# Reading the interface between a minibinder and a transposase

The starting design is a 76-residue minibinder with three helices, modelled against a transposase from Enterobacteriaceae, possibly just one domain of that protein.

Target: MSKPKYPFEKRLEVVNHYFTTDDGYRIISARFGVPRTQVRTWVALYEKHGEKGLIPKPKGVSADPELRIKVVKAVIEQPMSLTQAAAHFMLA

Starting binder: SSPMEERRNIRRYLERQFGPMKGRLIFNTMHNLGAAENGVDPDDEDEVEEALKDMVPIMYETLARLGLDVEAARRQ

Predicted starting complex, target first:
């Protein structure tokens, strides 16, 4: 398993700073040495999922190649109008 | 070419084969599955960048198993 570039404690520290100060993403990015887009992503994940959204995901989750092929094939085979509905579902 | 460039080539190929909307959906599906299989958040580009060297070969394998033209994708 690869180590996350930013551990959970750092992600939480960055997000807590965002919600407890008036500093914007640019200032927080400079202060914590984290790219601005990364700060924005963590804030969004926290708003959506709370602290659990900041947990770095472990690498090496069991892969199922047959499921991957089945899912991608299903997307390829859908009509264009259903492609938009599937896109919404995949975002969830 | 770099894993970042290869990912872009795969995305461009899919967008040309299936159109910009459906091609992007197919690409995002493959990308999100590859990120999950590598234990990274697909929206965390720093994590993804480190995993791309492992993800890109799997994405090409997926194209091949679906009967798509891997060499055309490499040439994008």
């Amino acid at each position: 398993m690869s180590k996350p570039k930013y551990p959970f404690e750092k992600r939480l520290e960055v997000v807590n700073h965002y919600f407890t100060t008036d500093d914007g993403y640019r200032i927080i990015s400079a202060r914590f040495g984290v790219p601005r887009t990364q700060v924005r992503t963590w804030v969004a994940l926290y708003e959506k999922h709370g602290e659990k959204g900041l947990i770095p995901k472990p690498k090496g989750v069991s892969a199922d190649p047959e499921l991957r092929i089945k899912v991608v094939k299903a997307v390829i085979e859908q009509p264009m109008s259903l492609t938009q509905a599937a896109a919404h579902f995949m975002l969830a | 070419s770099s894993p970042m460039e290869e990912r872009r080539n795969i995305r461009r190929y899919l967008e040309r084969q299936f159109g910009p909307m459906k091609g992007r959906l197919i690409f995002n599906t493959m990308h999100n599955l590859g990120a999950a299989e590598n234990g990274v958040d697909p929206d965390d580009e720093d994590e993804v960048e480190e995993a791309l060297k492992d993800m890109v070969p799997i994405m090409y394998e997926t194209l091949a198993r679906l009967g798509l033209d891997v060499e055309a994708a490499r040439r994008q």

The binder lies across the target helix that carries E66 through I76. Binder F18, K22, L25, I26, T29, M30 and L33, from the first two helices, cover target V71, V72, V75 and I76. From the third helix, binder I58, T62, R65 and L66 meet target R68, I69, V72 and K73. Salt bridges join binder E37, E47 and R65 to target R68, R11 and E66, respectively.

Every structure here is computed, and every binding outcome is inferred from those structures rather than measured. Each step changes residues of the baseline, the best binder so far.

## Step 1: I26→V

Problem: Assess whether I26→V damages predicted binding to the target.

Solution: It doesn't; predicted binding is about the same. Binder I26, in the second helix, rests against target I76. Valine is one carbon smaller and keeps that contact, although the binder shifts. Either branched, nonpolar side chain seems to serve, and the baseline keeps isoleucine.

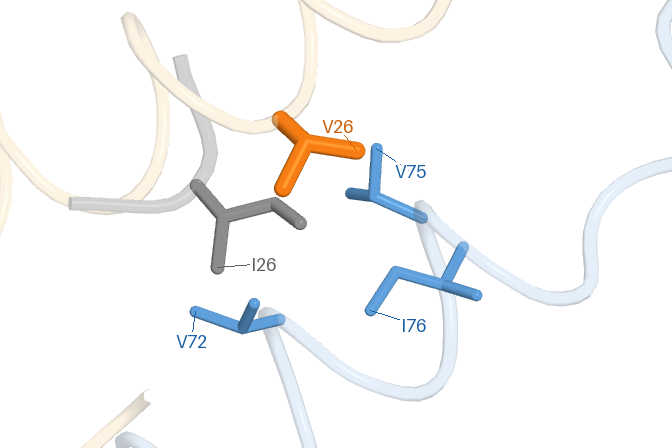
I26→V beside target V72, V75 and I76, with the old side chain gray, the new one orange and target residues blue. The close-ups each come from a single predicted structure, whose polar contacts are dashed; a bond that most other predictions lack is treated as absent in the text.

## Step 2: G39→D + D43→F

Problem: Does G39→D + D43→F make this a better binder in the model?

Solution: Yes, a far better one, and it becomes the baseline. Both positions lie in the loop after the second helix. Binder G39 only grazes target K57 through G60. As the binder repositions, D39 forms a salt bridge with target R11, lies against K5 and Y6, and makes a backbone hydrogen bond to K5. Binder F43 meets target A92, whereas D43 only brushed T41.

Elsewhere, binder N32 and A36 gain contacts with target T37 and Q38, and binder K22 bonds to the backbone of target V75. An acid suits the basic patch, but the two changes share the credit.

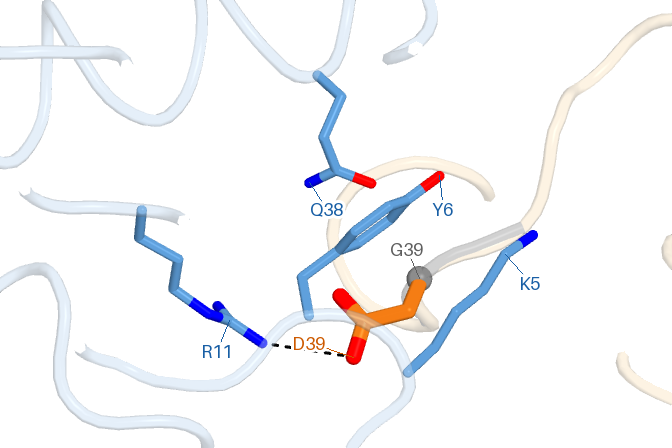
G39→D with target K5, Y6, R11 and Q38, the old binder overlaid on the new pose.

## Step 3: E37→H + D39→S + R65→N

Problem: Might the E37→H + D39→S + R65→N variant be expected to bind more poorly?

Solution: Yes, far poorer binding is expected, and the baseline stays. The model finds no reliable placement. Binder E37, D39 and R65 pair with target R68, R11 and E66, respectively, and the replacements are largely neutral. Losing those charge pairs is a plausible cause, though their shares cannot be separated.

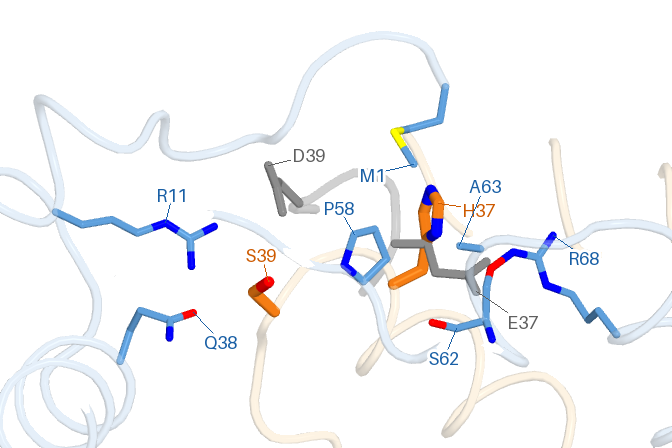
E37→H and D39→S with target residues including R11, S62 and R68.

## Step 4: R16→N + D39→G

Problem: Does R16→N + D39→G compromise predicted binding relative to the baseline?

Solution: Yes, severely, so neither change is kept. Binder position 16, in the first helix, has no consistent target contact as either residue. Glycine at 39 gives up target K5, Y6 and R11, and the shifted binder loses contacts with target T37 and Q38. New contacts, including binder D44 with target K48, do not compensate. This points toward D39, although R16→N could act indirectly.

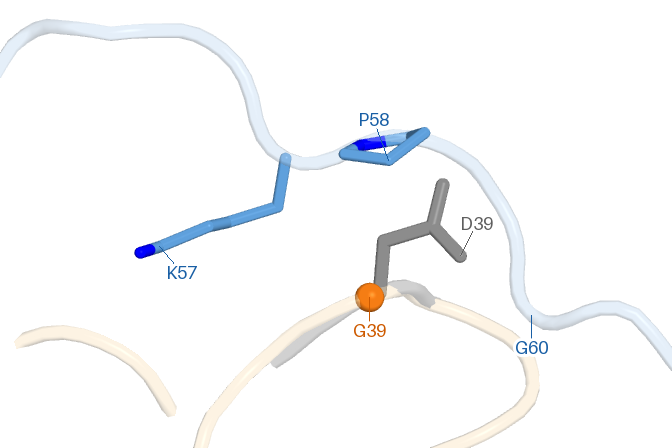
D39→G with target K57, P58 and G60, the old binder overlaid on the new pose.

## Step 5: F18→L + L33→F

Problem: Assess whether F18→L + L33→F damages predicted binding.

Solution: It does; predicted binding suffers greatly, and the baseline stands. Binder F18 covers target I76, while binder L33 fits against target R68 and V71. The variant has no dependable bound arrangement. Both changes preserve nonpolar character, so shape may be the trouble: too little side chain at 18, too much at 33, or both.

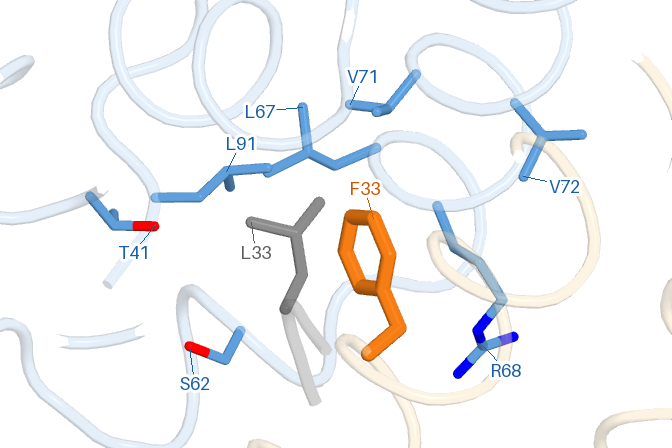
L33→F among target residues including R68, V71 and V72.

## Step 6: L33→V + D39→N + I58→V

Problem: Does L33→V + D39→N + I58→V make this a better binder in the model?

Solution: No, a far worse one, and it is set aside. The smaller valines still touch target R68, but binder 33 loses target V71 and binder 58 loses target G60. Binder N39 resembles aspartate without the charge, and in the shifted complex it bonds to the backbone of target P58 and K59 instead of pairing with R11. Thinner packing and lost charge may both contribute.

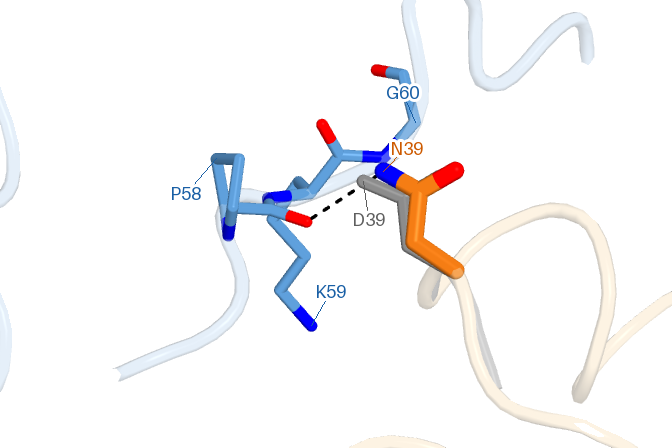
D39→N with target P58, K59 and G60, the old binder overlaid on the new pose.

## Step 7: M30→I + E37→Q

Problem: Might the M30→I + E37→Q variant be expected to bind more poorly?

Solution: Yes, much poorer binding is expected, so the baseline holds. The complex cannot be modelled with confidence. Binder E37 hydrogen-bonds to target S62 and pairs with R68; glutamine could offer the hydrogen bond but not the salt bridge. Isoleucine also puts a stiffer, branched side chain where binder M30 meets target V72. Either could be responsible.

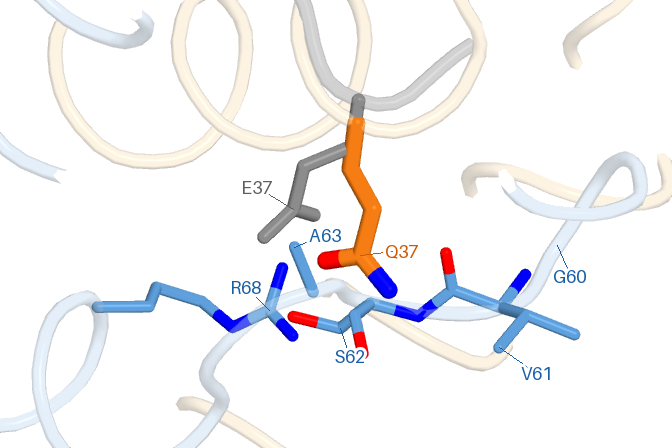
E37→Q with target G60, S62 and R68, the variant overlaid on the earlier pose.

## Step 8: E37→M + F43→H

Problem: Does E37→M + F43→H compromise predicted binding relative to the baseline?

Solution: Yes, heavily, and both changes are dropped. No convincing complex emerges. Methionine at binder 37 lacks the carboxylate that engages target S62 and R68, and histidine is more polar than the binder phenylalanine resting on target A92. The result fits a need for an acid at 37, without isolating it.

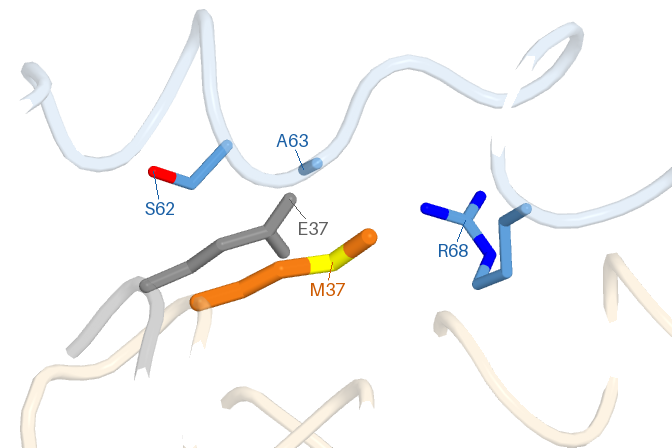
E37→M beside target S62, A63 and R68.

## Step 9: L66→Q

Problem: Assess whether L66→Q damages predicted binding.

Solution: It doesn't; predicted binding improves, and this becomes the baseline. Binder L66, in the third helix, touches target I69, V72 and K73. Glutamine keeps V72 and K73, reaches I76 and hydrogen-bonds to the backbone of I69. The gain probably comes from its combination of a carbon stretch that can pack and an amide tip that can bond.

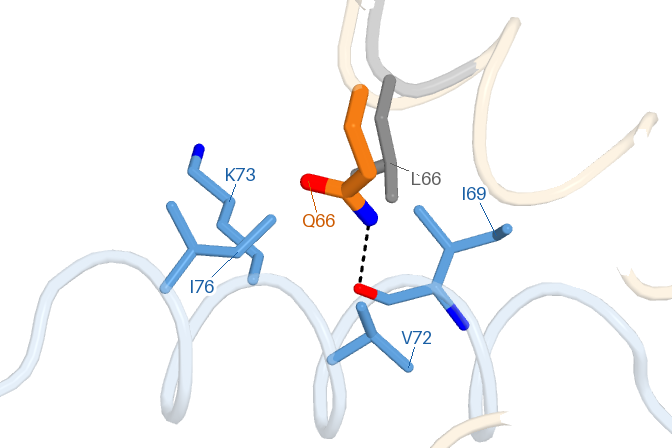
L66→Q with target I69, V72, K73 and I76.

## Step 10: T29→V + D39→G + Q66→L

Problem: Does T29→V + D39→G + Q66→L make this a better binder in the model?

Solution: No, a much worse one, so the baseline remains. Binder V29, in the second helix, keeps threonine's contact with target V75 and adds M90. However, binder L66 loses the bond to target I69 and the contact with I76, while binder G39 abandons target K5, Y6 and R11. The binder shifts and loses contacts with target T37 and Q38, as in step 4. Any benefit from valine is hidden.

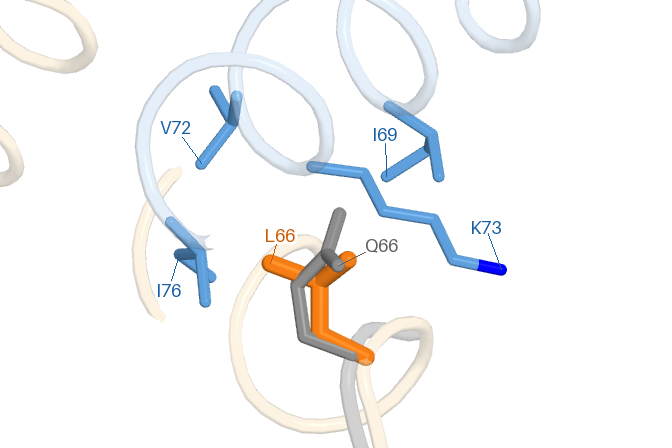
Q66→L with target I69, V72, K73 and I76, the old binder overlaid on the new pose.

## Step 11: M30→W + D41→E + I58→W

Problem: Might the M30→W + D41→E + I58→W variant be expected to bind more poorly?

Solution: Yes, far poorer binding is expected, and nothing carries forward. The binder's placement becomes uncertain. Binder M30 and I58 sit against target V72 and R68, where bulky tryptophans may not fit. Lengthening binder D41, a loop residue touching target P35, could add to the disturbance.

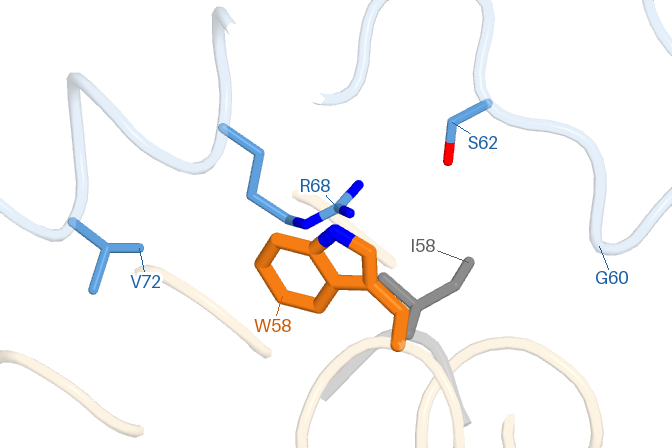
I58→W with target G60, S62, R68 and V72, the variant overlaid on the earlier pose.

## Step 12: A35→D

Problem: Does A35→D compromise predicted binding relative to the baseline?

Solution: Yes, drastically, so alanine stays. Binder A35, late in the second helix, only skims target Q38, yet the variant yields no trustworthy complex. So light a contact does not explain the result. Aspartate may bring charge into a cramped space, or weaken the helix, which alanine supports well.

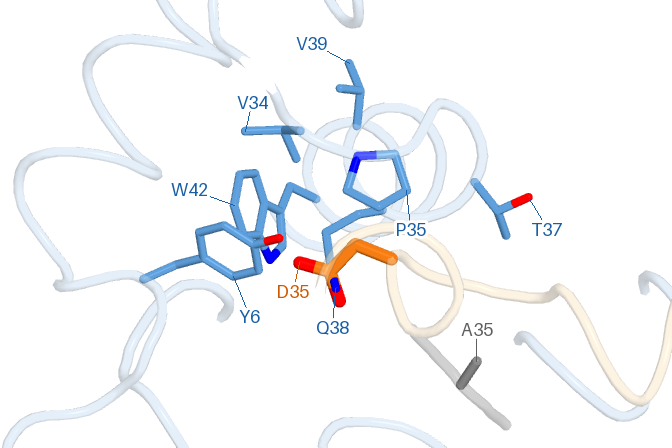
A35→D with target Y6, P35, T37 and Q38, the variant overlaid on the earlier pose.

## Step 13: D54→Y + I58→E

Problem: Assess whether D54→Y + I58→E damages predicted binding.

Solution: It does; predicted binding suffers badly, and the baseline is unchanged. In the third helix, binder D54 touches target G60 and binder I58 lies against target R68. The changes trade an acid for a ring and a nonpolar side chain for an acid. Glutamate near arginine looks attractive, but the model cannot settle on a placement.

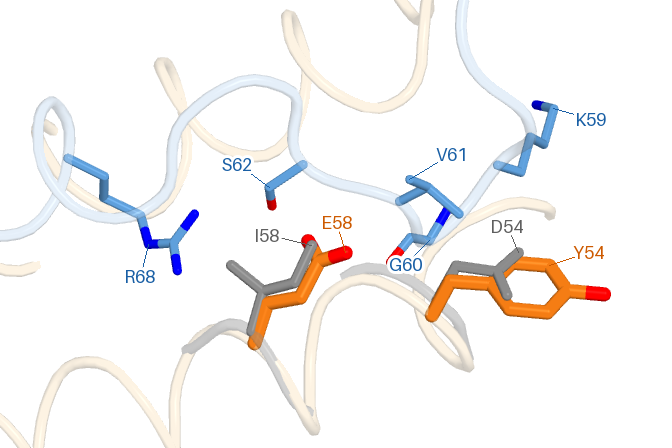
D54→Y and I58→E with target K59, G60 and R68, the variant overlaid on the earlier pose.

## Step 14: I58→E

Problem: Does I58→E alone make this a better binder in the model?

Solution: No, a far worse one, and it is not kept. Again there is no reliable complex, so this change is enough to do the harm in this baseline. Isoleucine's packing against target R68, or its support of the binder's own fold, may be worth more here than a nearby opposite charge.

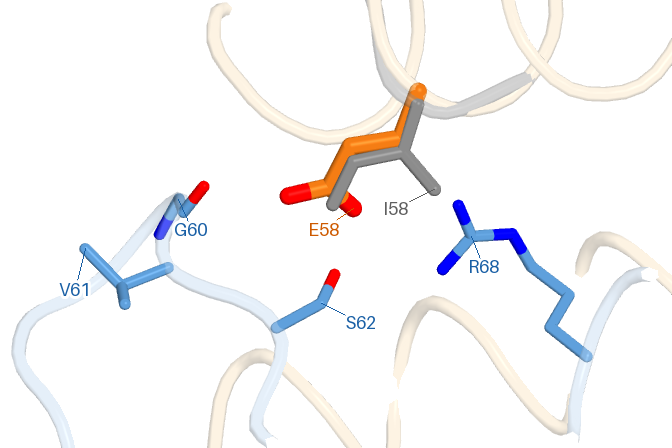
I58→E with target G60, S62 and R68, the variant overlaid on the earlier pose.

## Step 15: F18→H + I26→V + D39→A

Problem: Might the F18→H + I26→V + D39→A variant be expected to bind more poorly?

Solution: Yes, much poorer binding is expected, and the baseline stays. No dependable arrangement is found. Binder F18 and I26 both cover target I76, and their replacements are more polar and smaller, respectively. Binder A39 cannot pair with target R11. Since I26→V was tolerated in the starting design, the other changes are likelier causes.

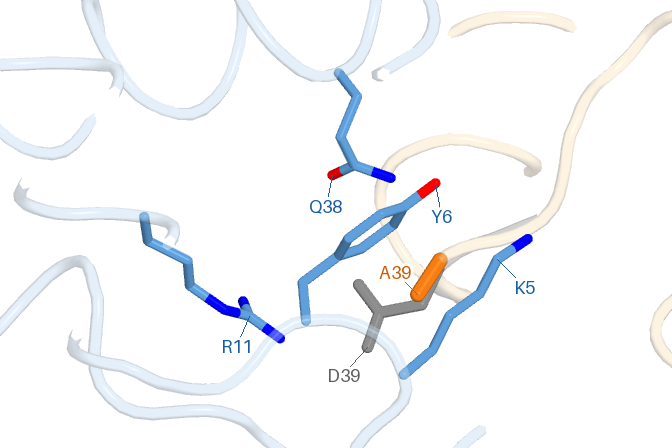
D39→A with target K5, Y6, R11 and Q38, the variant overlaid on the earlier pose.

## Step 16: D54→Y + V56→I + I58→E

Problem: Does D54→Y + V56→I + I58→E compromise predicted binding relative to the baseline?

Solution: No, it is a predicted improvement and becomes the baseline. Binder Y54 lies against target K59 as well as G60. Binder E58 packs against target R68, as isoleucine did, without a salt bridge. Binder T62 loses its contact with target I69.

Only V56→I separates this variant from step 13, yet neither residue at 56 makes steady contact with the target. The contacts do not explain the reversal. Isoleucine may steady the third helix within the binder, letting it accommodate the other changes.

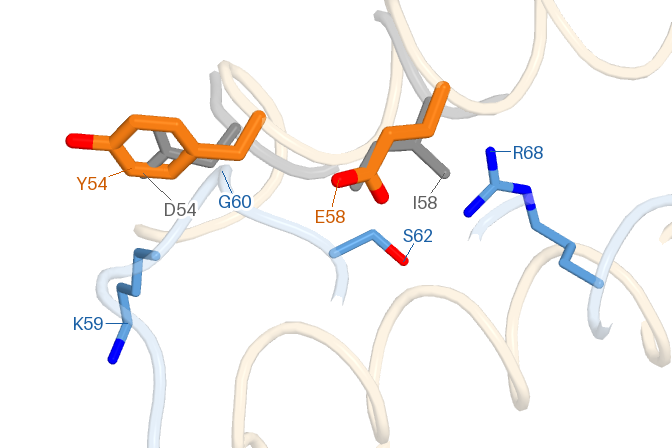
D54→Y and I58→E beside target K59, G60, S62 and R68.

## Step 17: L25→Y + E37→D

Problem: Assess whether L25→Y + E37→D damages predicted binding.

Solution: It does; predicted binding suffers, and the baseline holds. Binder L25 spans target V75, T83 and A87, whereas tyrosine keeps only V75. Binder D37 preserves the hydrogen bond to target S62 and the salt bridge with R68, though its packing moves from R68 to S62. Reduced coverage at 25 is a plausible cause, but the shorter acid may contribute.

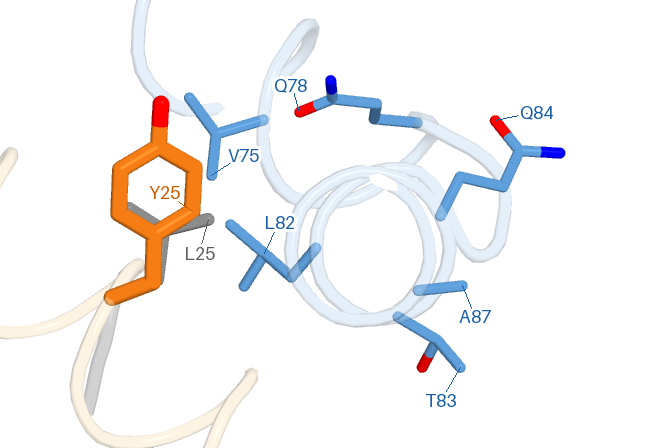
L25→Y with target residues including V75, T83 and A87.

## Step 18: P42→N

Problem: Does P42→N make this a better binder in the model?

Solution: No, a far worse one, so proline stays. Binder P42 rests against target P35, and with asparagine the binder cannot be placed confidently. Besides offering a nonpolar ring, proline restricts the backbone, so it may hold the loop carrying binder D39 in shape.

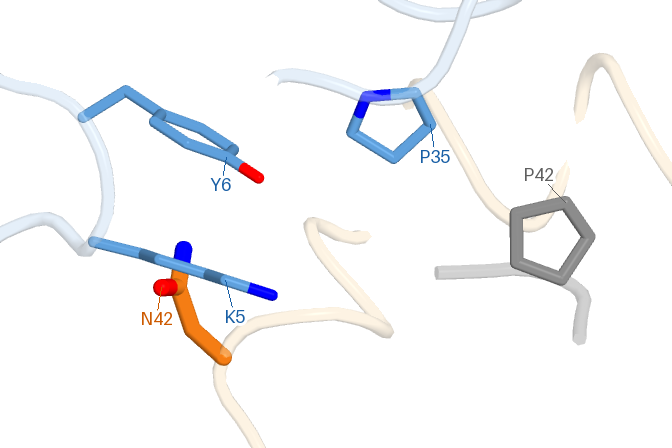
P42→N with target K5, Y6 and P35, the variant overlaid on the earlier pose.

## The resulting design

The best design is the one from step 16, carrying G39→D + D43→F + D54→Y + V56→I + I58→E + L66→Q. It is predicted to bind far better than the start, with a confidently modelled interface.

Final binder: SSPMEERRNIRRYLERQFGPMKGRLIFNTMHNLGAAENDVDPFDEDEVEEALKYMIPEMYETLARQGLDVEAARRQ

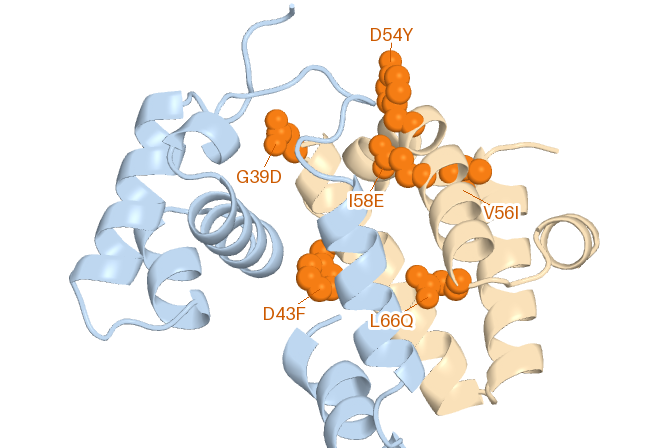
The final complex, with the target pale blue, the binder pale orange and side chains that differ from the start as orange spheres.

## What this target wants from a binder

The predictions favor nonpolar cover over target V71, V72, V75 and I76, supplied by binder F18, L25, I26, M30 and L33, with valine also tolerated at 26 in the starting design. Alongside, they favor glutamine at binder 66, which both packs and bonds to the target backbone.

They also favor complementary charges: binder D39 with target R11, E37 with R68, and R65 with E66. Every variant that removes the acid at 37 or 39 is predicted to be far worse, although each carries other changes. Binder F43 arrives with D39 but has no steady contact in the final complex, so its role is uncertain.

Around the connecting loop, the predictions favor keeping binder A35 and P42; aspartate and asparagine, respectively, are each costly alone. More tentatively, they discourage bulky rings at binder 25, 30, 33 and 58. Binder Y54 and E58, against target K59, G60 and R68, are favored only together with I56, so that trio is best carried as a unit.